# Designing a minibinder against cindoxin

The target is cindoxin from Actinomycetes.

Target sequence: MNVIILYGTESGNAEMVADDVAEFLGDNDFDATVTAMDDFDVTGFDDLTAGDTRLLLITSTYGEGGLPATAEPLHSELSGSRPDLTGIEFLAFGLGDSTYETYNNAVDVLSAAFTDLGARLVGEIGRHDAASGEDPSEIAIDWARVALVESAALAV

Starting binder: MSRSERRARRRRERYAGRMSEEQAEAIDLNIEANRAVARRLSYLKSLREARAAGLSVSPLSDAEIERLIAEATPVQIELNRADSGPPPQ

The predicted pose of the binder on its target:
Amino acid sequence: MNVIILYGTESGNAEMVADDVAEFLGDNDFDATVTAMDDFDVTGFDDLTAGDTRLLLITSTYGEGGLPATAEPLHSELSGSRPDLTGIEFLAFGLGDSTYETYNNAVDVLSAAFTDLGARLVGEIGRHDAASGEDPSEIAIDWARVALVESAALAV
Amino acid sequence: MSRSERRARRRRERYAGRMSEEQAEAIDLNIEANRAVARRLSYLKSLREARAAGLSVSPLSDAEIERLIAEATPVQIELNRADSGPPPQ
């Protein structure tokens, strides 16, 4: 199983998490790569059609529930060009702060944009809470273990 | 060169022209600080878990372990919030 991790970050935490999740997946025999959302061209979705590659979206929430700077171009391109994402499967993990009403809003906004264009969300969205005091990489890896590694082990 | 150092160098190279070197360095320092505090908290929490399981793994008292966790936890929260956005008005 190949996984392409796209991250959206303002201050680097989502990038750190993406790198750590990719390392964890590589240790579990996945082929995982990491790309910033603002470095990803939507024409790259054409290469993801066969179901042997999944996207993993990892994004923080910035400001009053907005997207971080590196995620804005991808969301704008999805809204503008509206590519057909039918046949694409993705997972999503958010970094947020439960002390605010906009907790993890960015991952929900991006996930909705993908599903509106035909992509399928696999499983439940993973979430980290800044107020918890937990290591976001540890929480994301624990989530990925269940969502990607253990789910693959149960498949025939 | 560690994985963190290779990533920090790649980030600075990738963001050339989009942000100042000062901004790129601040991101690198934030990640390094996050990893250091996370590592410290992980160790302290592993001592707590071992002690709860009846193992004698440290001369620190239960109270000292909890105090050290309580001191490090606000630092982790602050670092987490660097990428979680400011509070609403």

All structures and outcomes here are computed predictions, not measurements.

## Design 1

Q: What does S2T do near the binder's N-terminus?

A: Predicted binding is essentially unchanged. Neither serine nor threonine keeps steady contact with the target, so the parent stays.

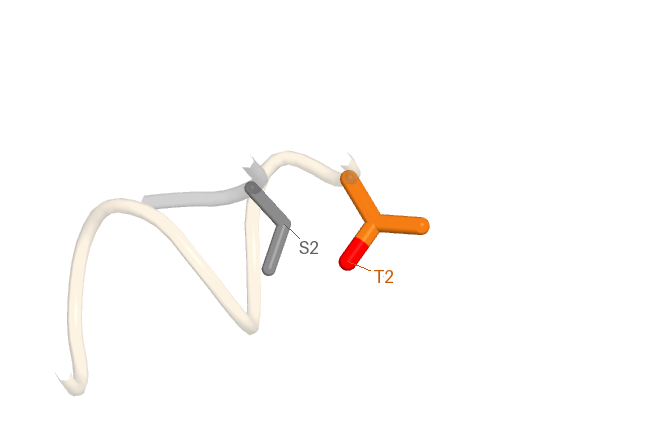
S2T, with no target residue near enough to draw; close-ups show old side chains in gray, new ones in orange and target residues in blue. Each close-up shows one of several predicted models, with close polar atoms joined by dashes; the text counts only contacts that most of the models share.

## Design 2

Q: How do R7K in helix 1 and S84A in the C-terminal loop fare together?

A: The predicted effect is positive. Lys7 forms a salt bridge with target Glu23, where arginine had no steady contact. Ala84 rests on target Gly96, as serine did. Credit cannot be divided here, and both swaps enter the parent.

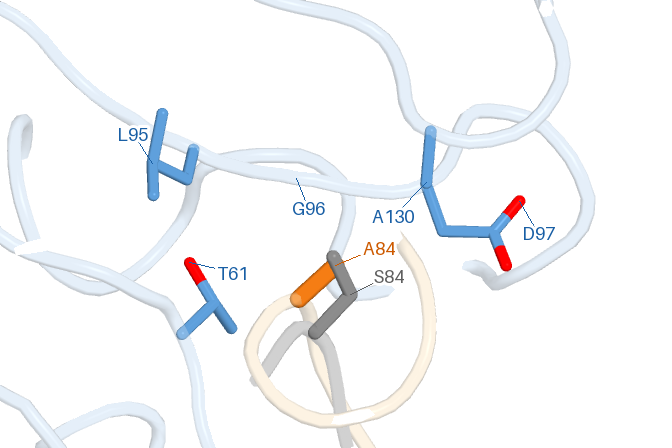
S84A beside target Leu95, Gly96 and Asp97.

## Design 3

Q: What follows from D83T in the same loop?

A: The design is expected to be a much weaker binder. Asp83 hydrogen-bonds to target Thr9 and Ser60 and to the backbone of Glu10, Ser11, Asn13 and Ala14. Threonine merely rests against Ser11 and Asn13. A carboxylate probably suits this cradle of hydrogen-bond donors far better than a hydroxyl. Asp83 stays.

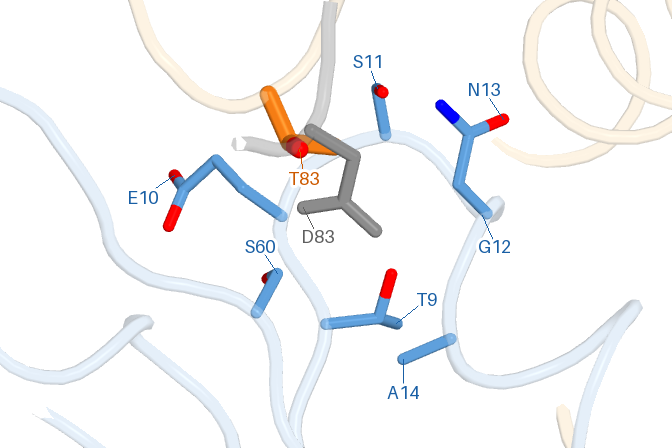
D83T among target Thr9 to Ala14 and Ser60.

## Design 4

Q: What happens with Y15R in helix 1?

A: It is predicted to strengthen binding. Tyrosine hydrogen-bonded to target Tyr7 and lay against Glu15; arginine instead forms a salt bridge with Glu15. Binder Arg3 also reaches target Asp27. Added positive charge plausibly suits this acidic face, and the swap is carried forward.

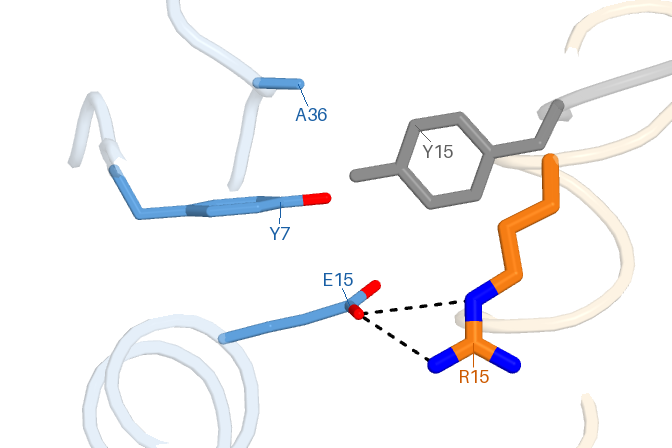
Y15R near target Tyr7, Glu15 and Ala36.

## Design 5

Q: How does the binder respond to I27T in helix 2 with Q76M in helix 3?

A: It is less likely to bind, by the model. Ile27 packed against target Ser11, which the smaller threonine only grazes. Met76 meets target Gly133 as glutamine did. Lost packing may be responsible, but neither swap is isolated, and both are dropped.

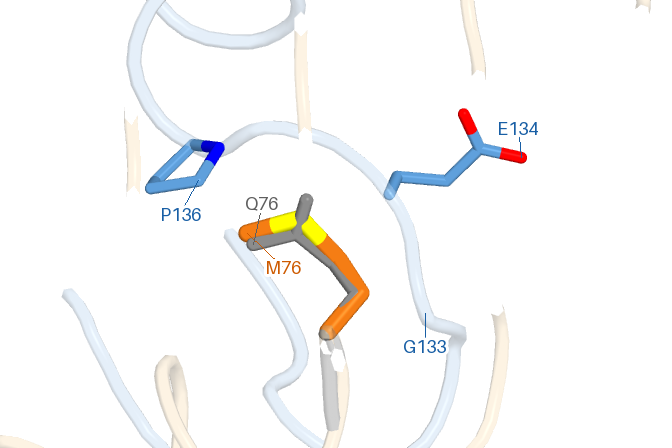
Q76M beside target Gly133, Glu134 and Pro136.

## Design 6

Q: What comes of K7R, which restores the starting residue?

A: The predicted effect is negative. In the parent, Lys7 lies against target Asp19 and pairs with Asp20 and Glu23. Arginine keeps only the Glu23 bridge. The charge is the same, so lysine's shape seems to fit better, and it remains.

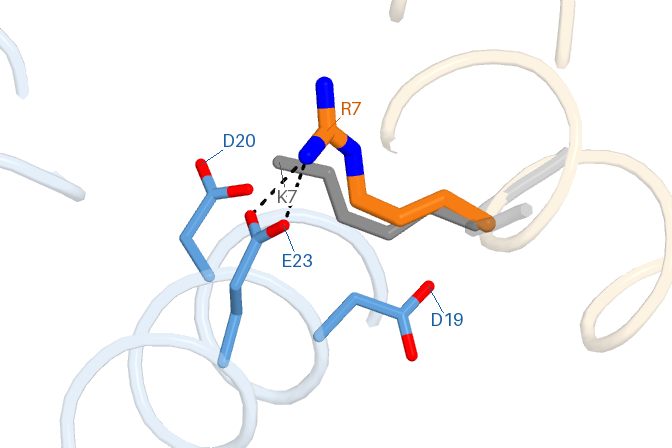
K7R facing target Asp19, Asp20 and Glu23.

## Design 7

Q: What does R81A do in helix 3?

A: A weaker binder is expected. Arg81 packs against target Asp97 and forms a salt bridge with it. Alanine, short and uncharged, hardly reaches that residue, which likely explains the decline. The parent keeps arginine.

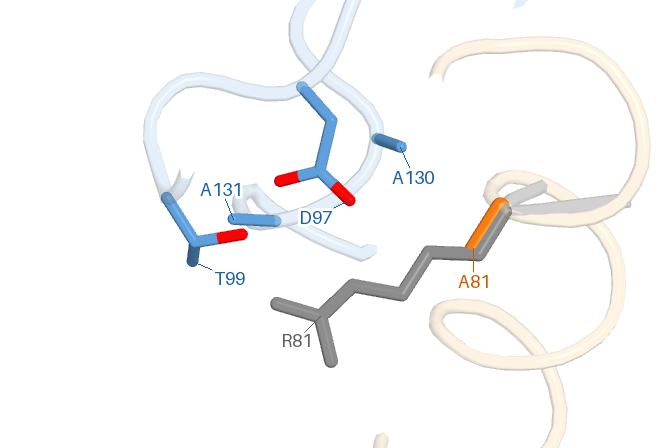
R81A near target Asp97, Thr99 and Ala130.

## Design 8

Q: What about A24N in helix 2 with V57T in a loop?

A: The pair is predicted to weaken binding greatly. Neither original residue had steady target contact, and Asn24 has none either. The pose shifts, Thr57 meets target Arg120, and the bridges from binder Arg3 to target Asp27 and binder Lys7 to target Asp20 disappear. The contacts do not reveal what drives the shift. Neither swap is kept.

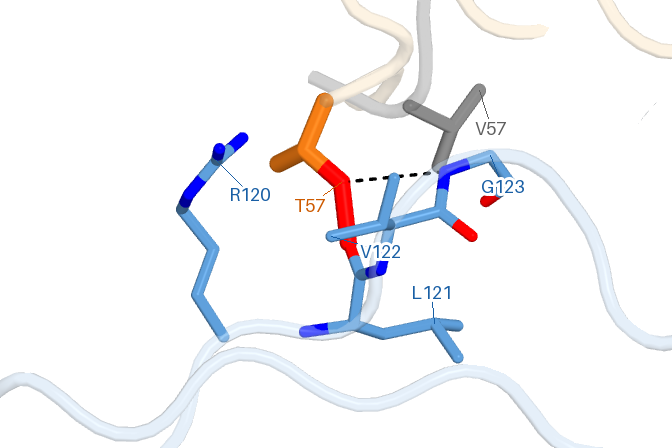
V57T near target Arg120 to Gly123, with the old binder laid onto the new pose.

## Design 9

Q: How does L79T in helix 3 fare?

A: The design is far less likely to bind, by the model, which cannot place it confidently. Leu79 hydrogen-bonds to target Asn13 through its backbone. Threonine branches close to the backbone and might distort the helix there, though that is a guess. Leucine stays.

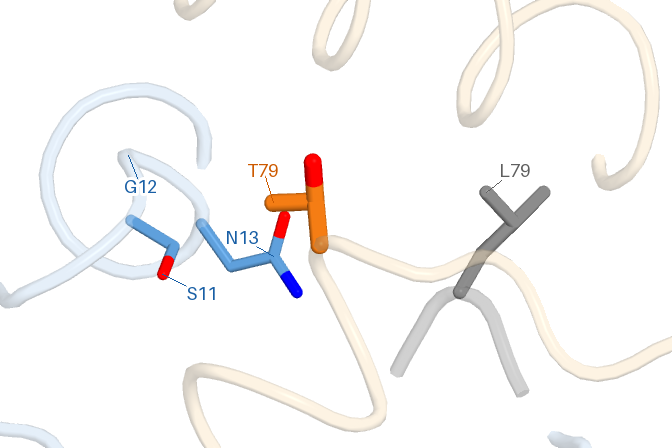
L79T near target Ser11, Gly12 and Asn13, with the variant laid onto the parent's pose.

## Design 10

Q: What follows from R18M, in the loop after helix 1, with N30D in helix 2?

A: Binding is predicted to weaken. Arg18 formed salt bridges with target Asp38 and Asp39; methionine only packs against Asp39. Asn30 hydrogen-bonded to target Asn13, whereas aspartate just brushes Ser11. Either loss could matter, and both swaps make the binder less positive against an acidic target. The parent stands.

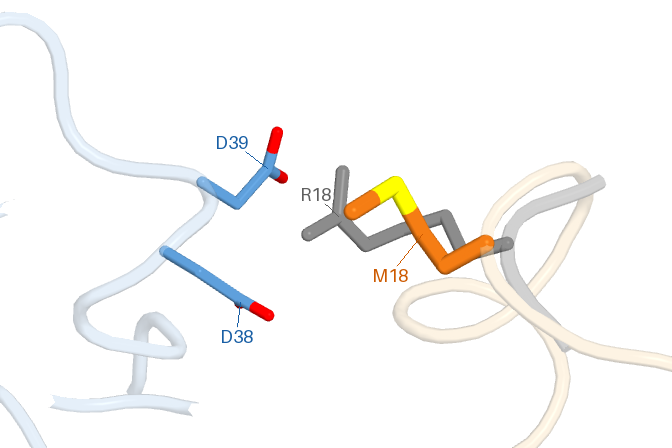
R18M beside target Asp38 and Asp39.

## Design 11

Q: What do A38S in helix 2 and A84S do together?

A: Their predicted effect is negative. The serines keep the alanines' contacts, position 38 with target Asp135 and position 84 with target Gly96. Binder Gly85 loses its backbone hydrogen bond to target Thr61, but other contacts form, leaving the cause unclear. Both alanines remain.

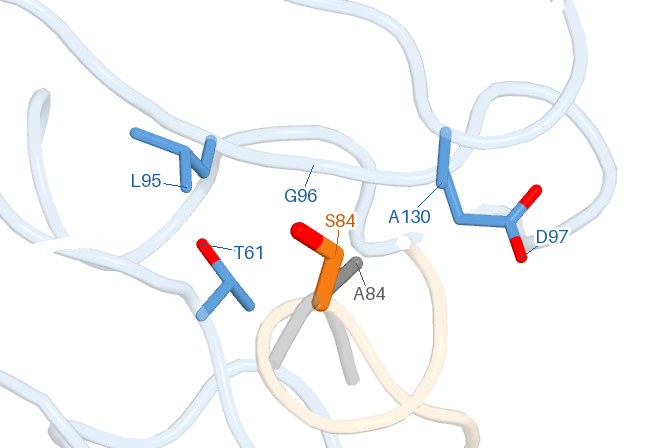
A84S near target Thr61, Gly96 and Asp97.

## Design 12

Q: How do S4D in helix 1 and A82R in helix 3 fare?

A: This design is expected to be a stronger binder. Position 4 has no steady target contact before or after, and Arg82 keeps alanine's backbone hydrogen bond to target Ser11. The contacts do not explain the gain. Both swaps join the parent.

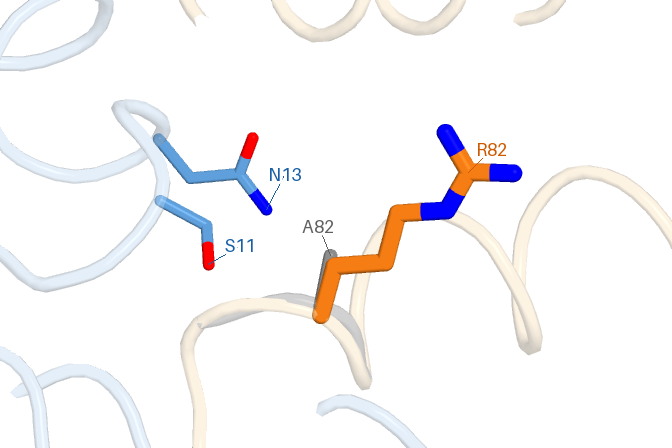
A82R beside target Ser11 and Asn13.

## Design 13

Q: What happens with R14W in helix 1 and R35V in helix 2?

A: The model rates the design less likely to bind. Arg14 packed against target Tyr7 and Val34 and paired with Glu15 and Asp19; tryptophan holds no steady contact. Valine loses Arg35's bridge to target Asp20 and most of its contact with Met16. Binder Arg3 also loses its bridges, suggesting helix 1 has resettled. Both swaps are discarded.

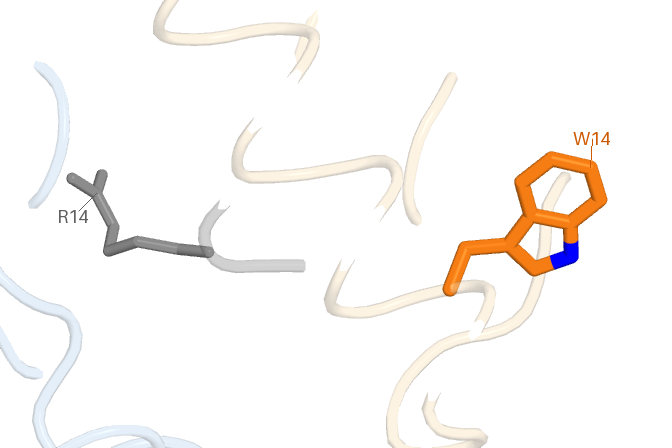
R14W, with the old binder laid onto the new pose and no target residue near enough to draw.

## Design 14

Q: What comes of R82K with P86N in the C-terminal loop?

A: Predicted binding stays about level. Lys82 preserves the backbone hydrogen bond to target Ser11. Asn86 only skims target Gly63 and Tyr100, where proline packed, so that packing may be dispensable. The parent is retained.

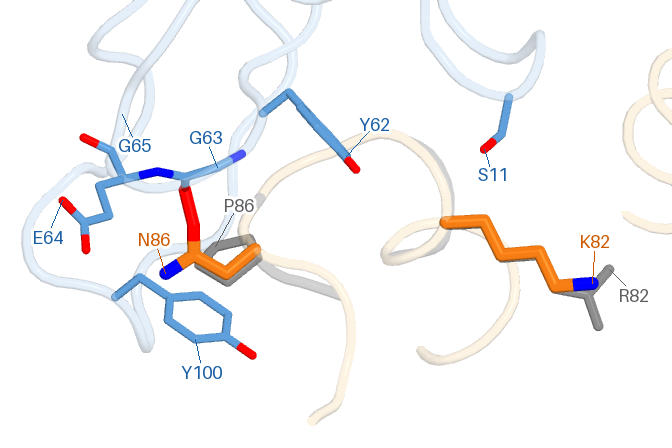
P86N and R82K near target Ser11, Gly63 and Tyr100.

## Design 15

Q: What does L79S do in helix 3?

A: The predicted effect is roughly neutral. Serine keeps the backbone hydrogen bond to target Asn13, so leucine's bulk appears unnecessary. Threonine's poor showing may therefore reflect its branching rather than its polarity. The parent is unchanged.

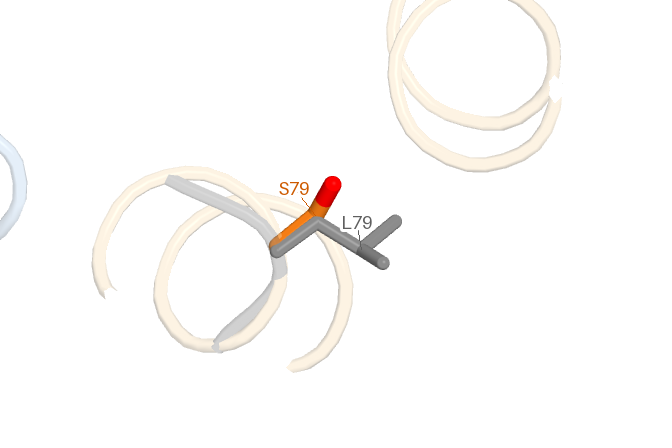
L79S, with no target residue near enough to draw.

## Design 16

Q: How does R3K in helix 1 combine with A84V?

A: Together they are predicted to weaken binding. Lys3 keeps arginine's bridge to target Asp27 but loses the one to Glu23. Val84 touches target Leu95 as well as Gly96, while binder Gly85 loses its hydrogen bond to target Thr61. Valine may crowd the loop, but either swap could be responsible. Neither is adopted.

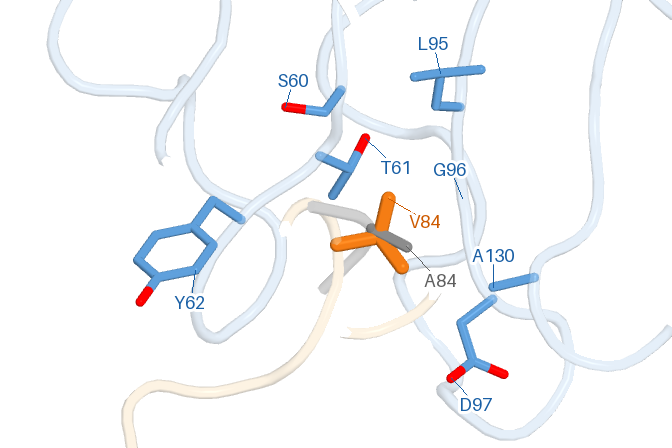
A84V among target Ser60, Thr61, Leu95 and Gly96.

## Design 17

Q: What follows from R35G in helix 2?

A: The design is about as likely to bind as its parent, by the model. Glycine gives up the bridge to target Asp20 and most contact with Met16, while binder Arg11 gains a bridge to target Asp19. Arg35 thus seems expendable, which points toward R14W in design 13 without proving it. The parent stays.

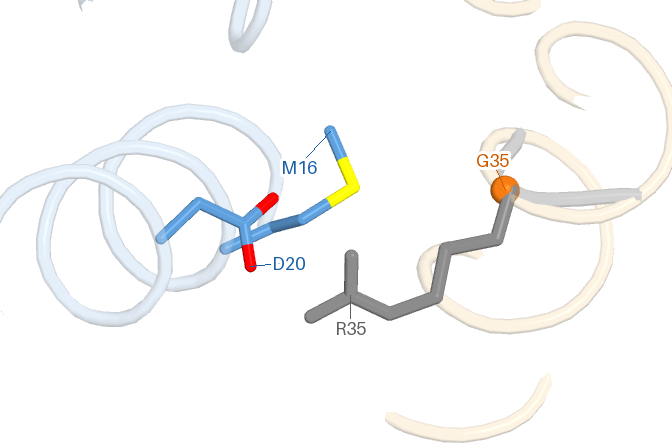
R35G beside target Met16 and Asp20.

## What the predictions favor

Design 12 is the best overall, carrying S4D, R7K, Y15R, A82R and S84A. It has a confidently modelled interface and is expected to be a much stronger binder than the start.

Final binder: MSRDERKARRRRERRAGRMSEEQAEAIDLNIEANRAVARRLSYLKSLREARAAGLSVSPLSDAEIERLIAEATPVQIELNRRDAGPPPQ

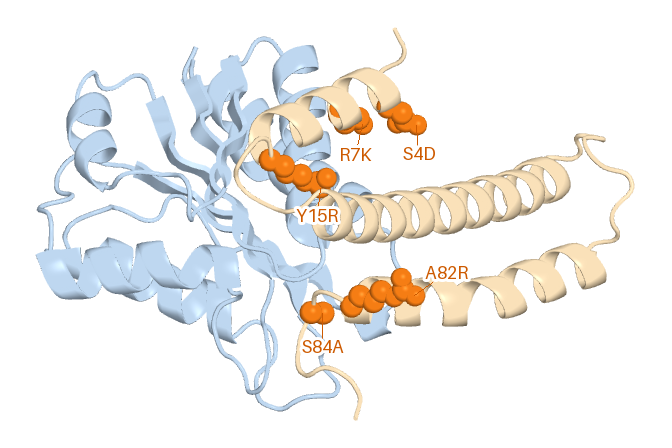
The final complex, with the target pale blue, the binder pale orange and side chains changed from the start as orange spheres.

The predictions favor an aspartate at binder position 83, cradled by target Thr9 to Ala14 and Ser60, with positive side chains facing the acidic surface around it. Single swaps support binder Lys7 at target Asp20 and Glu23, Arg15 at Glu15, and Arg81 at Asp97.

Paired swaps suggest, less firmly, keeping binder Arg3, Arg14 and Arg18 for salt bridges, Ile27 for packing, Asn30 for hydrogen bonding and a small alanine at 84. Positions 2, 35, 82 and 86 appear more tolerant.

The model disfavors threonine at 79 or 83, removing the charge at 81, and assuming arginine can stand in for lysine at 7. Even swaps outside the interface, such as A24N with V57T, can upset the predicted pose.